User: What surface does this minibinder cover on its target, a cupin type-2 domain-containing protein from Pseudomonadota?

Target: MLVGYIHKPKGTGARMHTHPNEQFNFVLKGTLHGSVDGHDFVAPQGTLIYIPADTPHTISATQEEDVIFLAIKDLSHGIIGTAVDGTMDGALYDPGFEPGATKA

Starting binder: DEEEEEELERLAREFRAEARRAFEELRRESGKFVLQFKAASNGLDRLLARIAEAVEKLRERGSSRKFVIGPSSSDQ

The two are predicted to dock like this:
Amino acid sequence: MLVGYIHKPKGTGARMHTHPNEQFNFVLKGTLHGSVDGHDFVAPQGTLIYIPADTPHTISATQEEDVIFLAIKDLSHGIIGTAVDGTMDGALYDPGFEPGATKA
Amino acid sequence: DEEEEEELERLAREFRAEARRAFEELRRESGKFVLQFKAASNGLDRLLARIAEAVEKLRERGSSRKFVIGPSSSDQ
Repeated sequence: MLVGYIHKPKGTGARMHTHPNEQFNFVLKGTLHGSVDGHDFVAPQGTLIYIPADTPHTISATQEEDVIFLAIKDLSHGIIGTAVDGTMDGALYDPGFEPGATKA
Repeated sequence: DEEEEEELERLAREFRAEARRAFEELRRESGKFVLQFKAASNGLDRLLARIAEAVEKLRERGSSRKFVIGPSSSDQ
């Protein structure tokens, strides 16, 4: 099992992607937005999110605040996901929120 | 600390088993993937609190090479 303490900067998201690892996210601070299997959610502190194996999902932080959450996942398949479009990509940033960018 | 990491692994496995059962029921009833914890205790919130505590102890000791910490954009 992998347990990660994830600090997601404001104005960041991820491409819609899948991975074979079952995953749970528990929001510790801020509000996590996203979609799992086409179901949109807004997850404030104290919310647990289930991401089944091989299920399309994305998560994002608003431009207003960072999100801190625990990621609890099965390690049987490594830690790298596959984008829904068949490519592997890094973080998806809102305009003006890229690393080293000035705030918009 | 090997002992704290082993405890975290046990807690994570127990949490996964309990959480999977809860979400199997929730998805069957409503199709939801999200649980909001309230004041009422149901066991999962206690496991999560213990997991969060263990993670904080490991972070404070700088044990970042194993199960803790990283802004990972590709696995979110």

Advisor: It covers a largely hydrophobic strand surface, including target F24, F26, L48 and I72, bordered by acidic E22 and D74. Two binder helices lie against it, and a short binder strand pairs with the target's backbone. All structures, and all verdicts on whether binding rises, falls or holds, are computed rather than measured.

User: In the binder's third helix, S74 grazes target H17, I79 and D89. What does S74L do?

Advisor: It is predicted to be harmless. Leucine finds no steady partner, and the parent sequence stays.

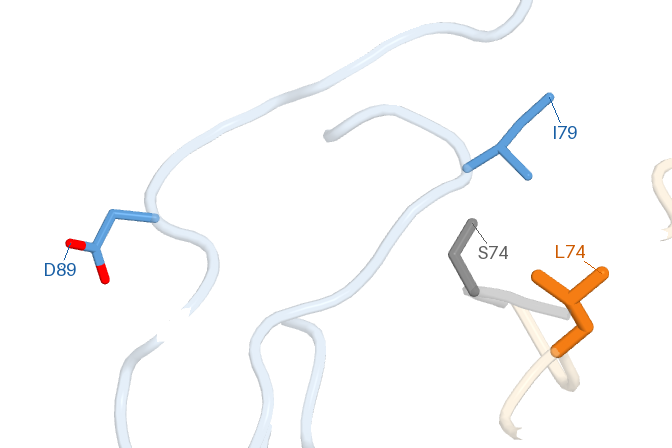
S74L near target I79 and D89, with the old side chain gray, the new one orange and target residues blue. These views use one predicted model apiece and draw its polar contacts as dashes; a bond that most other predictions lack is treated as absent in the text.

User: In the first helix, F15 packs against target F24, L48 and I72, while R20 forms a salt bridge with target E22. What about F15L with R20F?

Advisor: The pair is predicted to be very harmful, leaving no reliable pose. Losing the ring or the charge could be responsible.

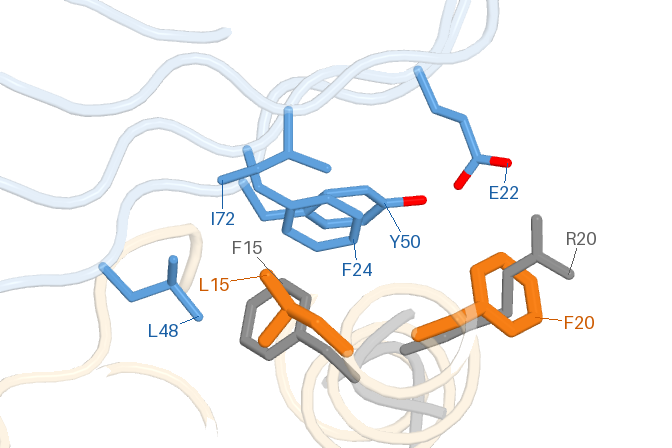
F15L and R20F with target E22, F24, L48, Y50 and I72.

User: L8, in that helix, rests on target V3. And L8I?

Advisor: The prediction is harmless. Isoleucine, similarly hydrophobic, keeps that contact, and binder E56 gains one with target Y5.

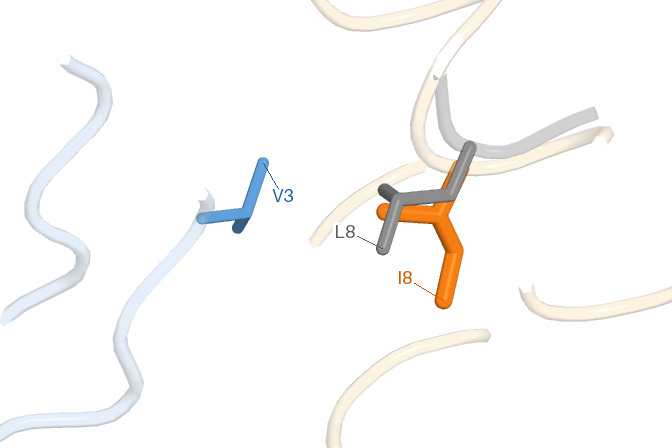
L8I beside target V3.

User: Nearby R13 only brushes target M1. How does R13L fare?

Advisor: It should be harmless too. Leucine settles against M1 and binder E56 again meets target Y5, without evident benefit.

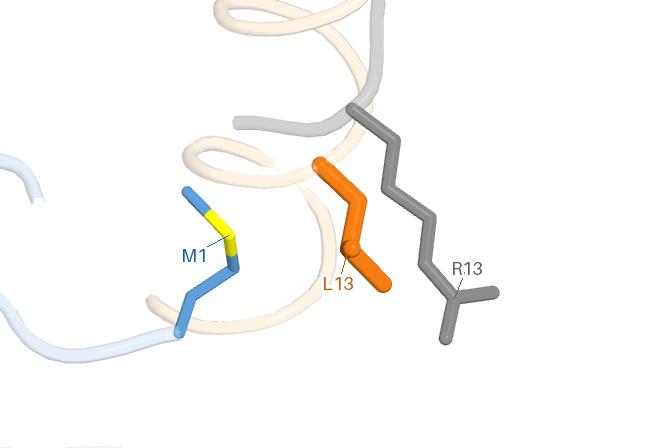
R13L beside target M1.

User: What of D75H, where the third helix skims target H17, H19 and Q23?

Advisor: Predicted binding holds steady. Histidine lies against target I6 and its backbone hydrogen-bonds to Q23. Binder K66 and S72 add hydrogen bonds too, yet the mutant is no better.

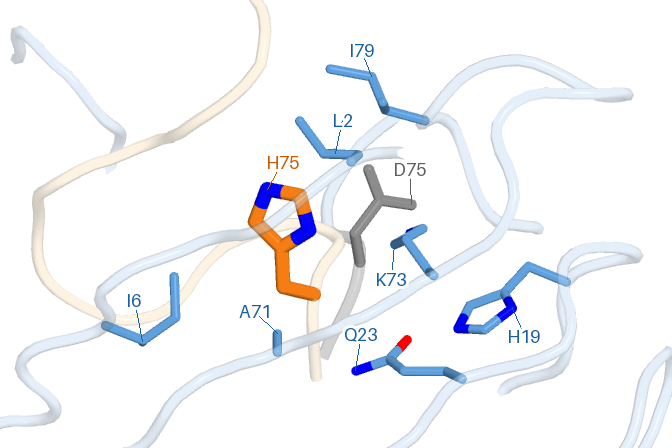
D75H with target residues including I6, H19 and Q23.

User: Suppose L8A, at the contact with target V3, accompanies F67L, in a loop grazing target L2, V3 and G4?

Advisor: That mutant is predicted to be harmful. Alanine hardly reaches V3, although the new leucine packs there. Lost bulk at position 8 may explain it, but neither substitution is isolated.

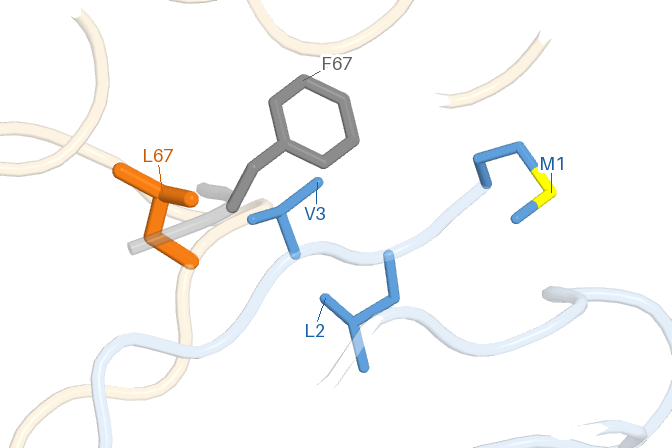
F67L with target M1, L2 and V3.

User: E56, in the second helix, lightly touches target Y5. What happens with E56F?

Advisor: It comes out harmless in the prediction. The ring leans on Y5 and the pose shifts, for no net gain.

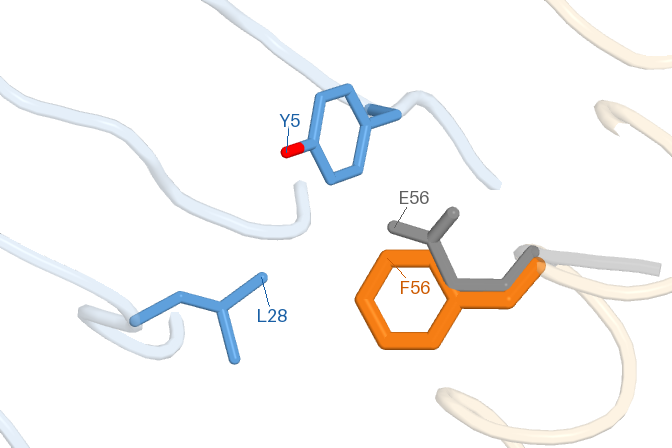
E56F near target Y5 and L28.

User: And F15Y, at the ring lying against target F24, L48 and I72?

Advisor: This is predicted to be severely harmful, with no trustworthy pose. Tyrosine adds just a hydroxyl, which this greasy patch probably cannot accommodate. Alongside the F15L mutant, that suggests a close fit for phenylalanine.

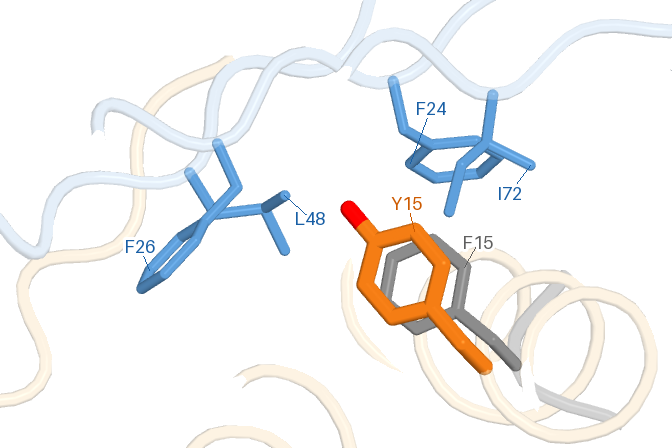
F15Y among target F24, F26, L48 and I72.

User: How about R13T with D75Q? The old residues brush target M1 and target H17, H19 and Q23, respectively.

Advisor: Together they are expected to be harmless. The pose moves, with threonine grazing M1 and glutamine target I80, so both positions seem peripheral.

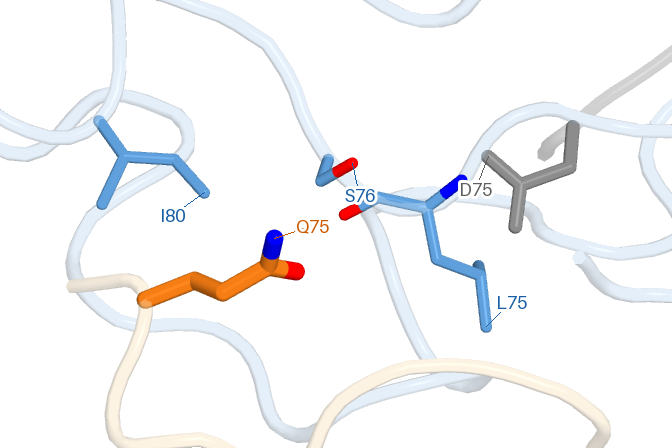
D75Q near target L75, S76 and I80, with the old binder laid onto the new pose.

User: Loop residue I69 just reaches target Y5. What does I69W bring?

Advisor: No real change is predicted. Tryptophan covers target G4 and Y5 in a shifted pose, and binder Q76's backbone bonds to target H17, but these extra contacts bring no advantage.

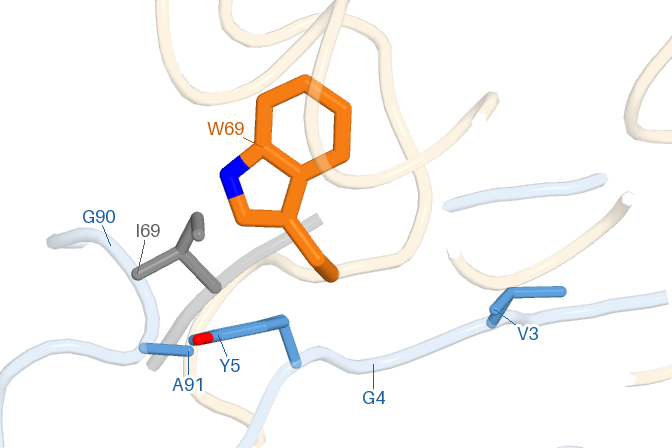
I69W near target V3, G4 and Y5, with the old binder laid onto the new pose.

User: First-helix F23 packs against target F24, L48 and Y50, and strand residue Q36 hydrogen-bonds to target T47. What about F23A with Q36P?

Advisor: The combination is predicted to be harmful. The pose shifts, alanine retains only Y50, and proline loses the hydrogen bond, merely skimming target G46. Uncovering the hydrophobic surface is a plausible cost, though the effects aren't separated.

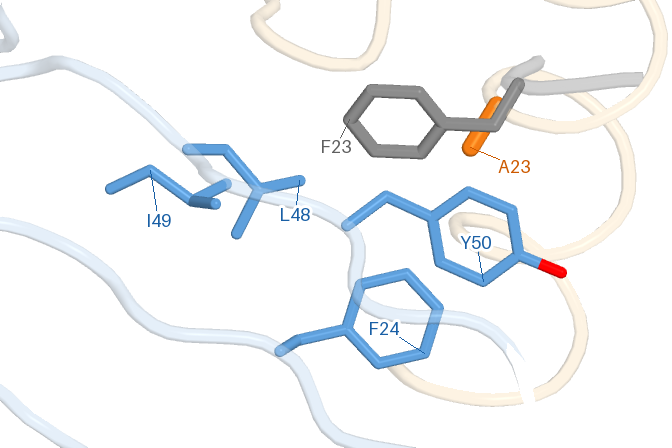
F23A with target F24, L48, I49 and Y50.

User: Just past the strand, F37 contacts target F26 and L48 and makes a backbone hydrogen bond with target G46. And F37A?

Advisor: This substitution is predicted to be helpful, and joins the parent sequence. Alanine keeps F26 and the backbone bond, while binder V34 and L35 gain packing on target I49 and L48, respectively. Removing the ring may let the strand sit closer.

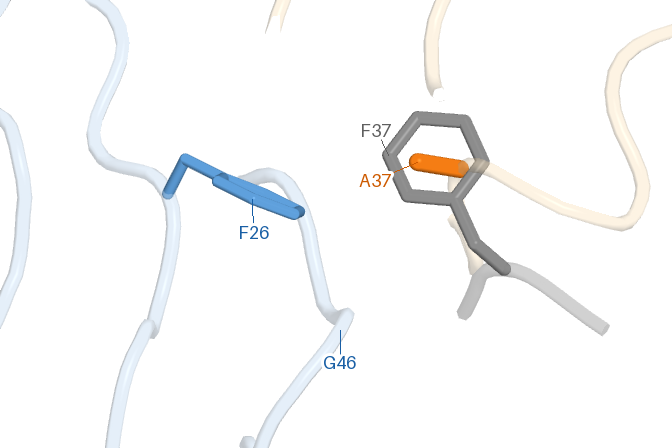
F37A beside target F26 and G46, with the old binder laid onto the new pose.

User: In this parent, terminal Q76 bonds through its backbone to target H17. What does Q76R do?

Advisor: It is computed to be harmless. Arginine only grazes target H17 and H19, and binder I69 slips off target Y5, so those contacts look dispensable.

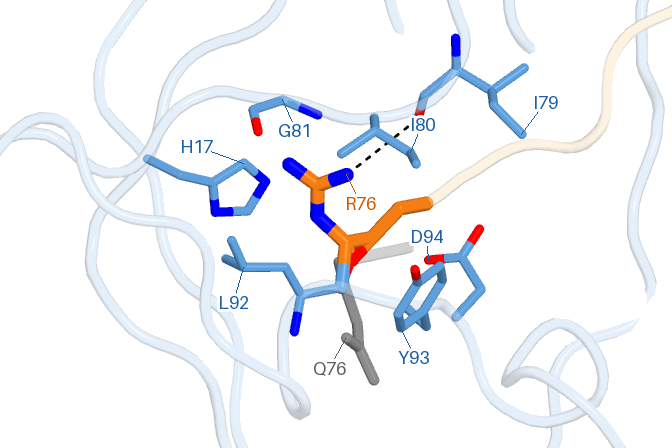
Q76R near target H17, I79 and Y93, with the old binder laid onto the new pose.

User: Q36 packs against and hydrogen-bonds to target T47, while second-helix A52 scarcely reaches target L28 and L70. How does Q36P with A52L fare?

Advisor: The pair is predicted to be helpful, and both substitutions enter the parent sequence. Leucine packs against L28 and L70, whereas proline only brushes target G46 and T47. The pose shifts: binder A37 gains target L48, while binder R20, L35 and I69 lose some packing. Filling a hydrophobic gap with leucine is a likely reason, but credit belongs to the pair.

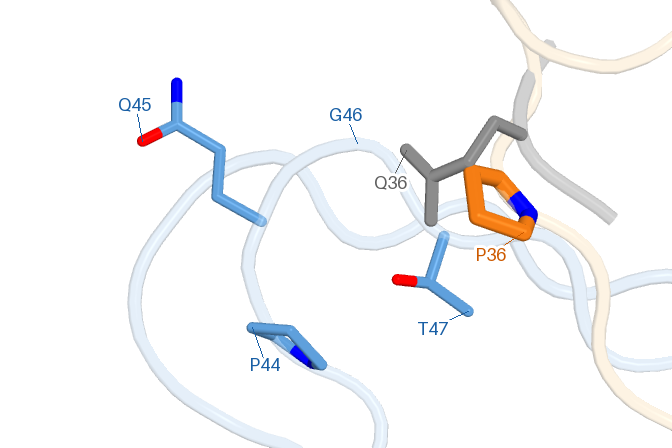
Q36P beside target P44, Q45, G46 and T47.

User: Third-helix S72 skims target G90 and A91. What about S72N?

Advisor: Harmless, by the prediction. Asparagine has no lasting contact, and in the shifted pose binder F67 meets target V3.

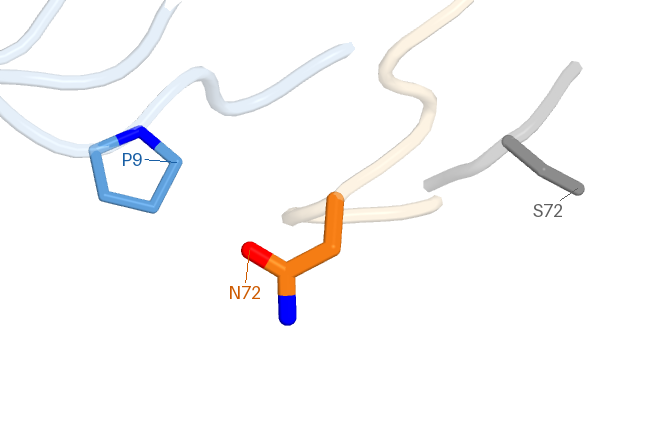
S72N near target P9, with the old binder laid onto the new pose.

User: The binder's L48, in the second helix, packs against target F26 and the target's own L48. Loop residue K66 grazes target L2 and V3. What comes of L48I with K66Y?

Advisor: They are predicted to be harmful together. The pose changes, isoleucine holds only F26, and tyrosine brushes target V3 and Y5. Branching nearer the backbone may cost isoleucine the reach it needs.

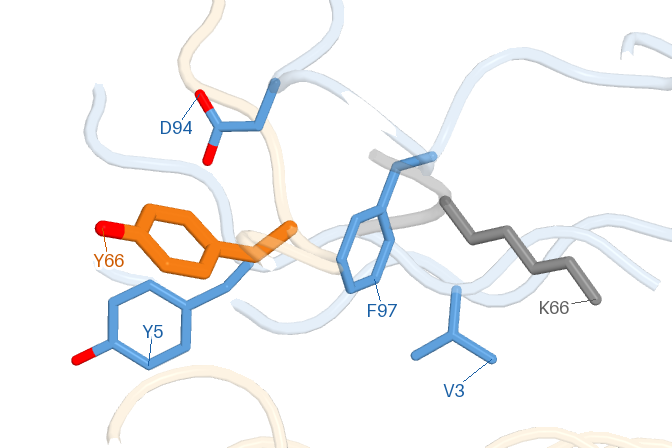
K66Y near target V3, Y5, D94 and F97, with the old binder laid onto the new pose.

User: And L48I, at that same contact with target F26 and L48, paired with S74L, where serine now has no steady partner?

Advisor: This mutant is also expected to be harmful. Isoleucine again loses target L48, although the new leucine packs against target L2, I6 and K73, and binder K66 gains a backbone bond to target V3. Suspicion falls on L48I, since it is shared and S74L looked harmless in an earlier parent.

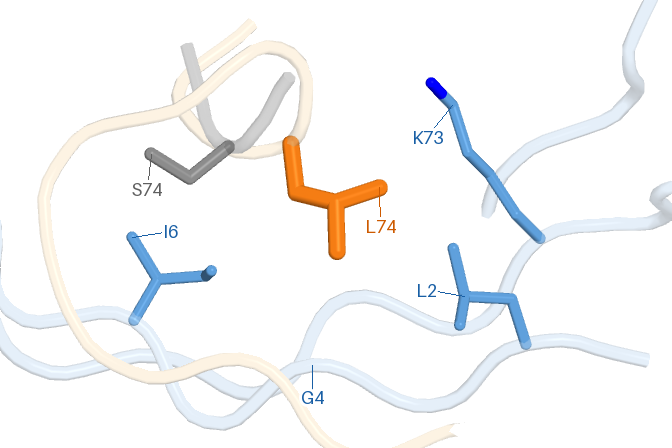
S74L with target L2, G4, I6 and K73.

User: What does R20L do at the salt bridge with target E22?

Advisor: It is predicted to be harmless. Leucine packs against target F24 and Y50 instead. As the pose shifts, binder L52 gains target Y5, while binder R16 loses target F24 and its salt bridge to D74. New packing may offset the lost charge pairs, which points toward F15L in the earlier F15L and R20F mutant.

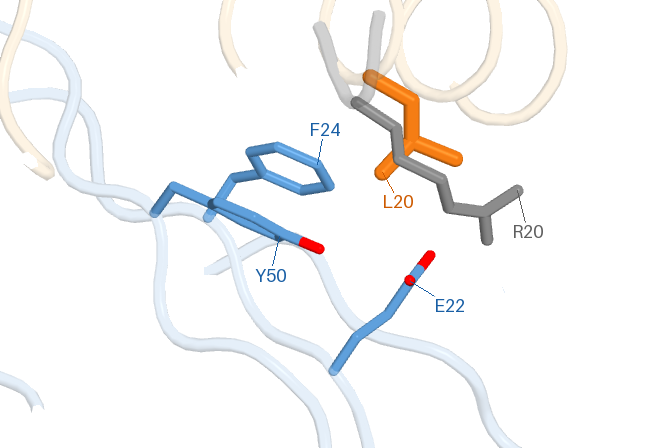
R20L with target E22, F24 and Y50.

User: P71, in the third helix, lightly touches target A91. And P71D?

Advisor: Modelled binding is essentially unchanged. Aspartate grazes target H7 and P9, and the pose shifts to bring binder residues 66 to 68 against target V3, with no overall benefit.

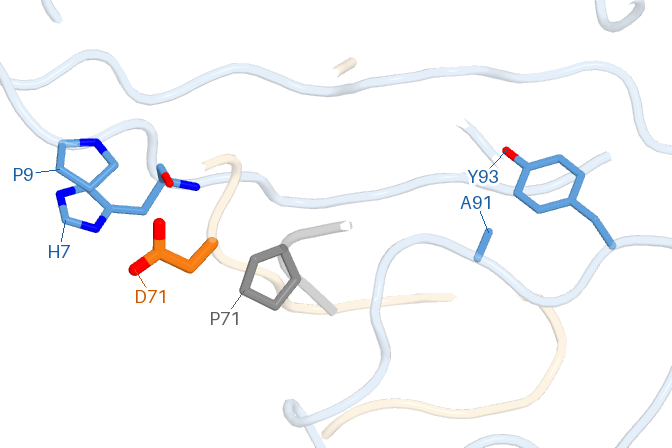
P71D near target H7, P9, A91 and Y93, with the old binder laid onto the new pose.

User: Which design comes out best, and what does this target want?

Advisor: The best carries Q36P, F37A and A52L. It is predicted to bind far better than the start, with a confidently modelled interface.

Best binder: DEEEEEELERLAREFRAEARRAFEELRRESGKFVLPAKAASNGLDRLLARILEAVEKLRERGSSRKFVIGPSSSDQ

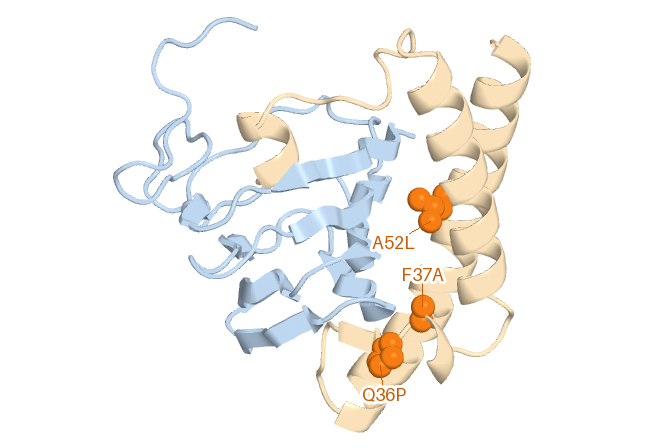
The whole final complex, with the target pale blue, the binder pale orange and the side chains that differ from the start as orange spheres.

The predictions favor well-fitted hydrophobic side chains over the target's strands. The clearest case is binder F15, against target F24, L48 and I72. Mutants with several substitutions also support keeping binder F23 beside it, leucine at binder 48 against target F26 and L48, and leucine or isoleucine at binder 8 against target V3.

Binder F33, L35 and A37 supply backbone hydrogen bonds to target Y50, L48 and G46. Small alanine is favored over phenylalanine at 37, and proline at 36 is favored together with leucine at 52, which reaches target L28 and L70.

Binder R16 and R20 pair with the acidic border, though position 20 also accepts leucine. The predictions argue against tyrosine at 15 and, less directly, against leucine at 15, alanine at 8 or 23, and isoleucine at 48. Extra contacts from the binder's C-terminal residues bring no predicted gain.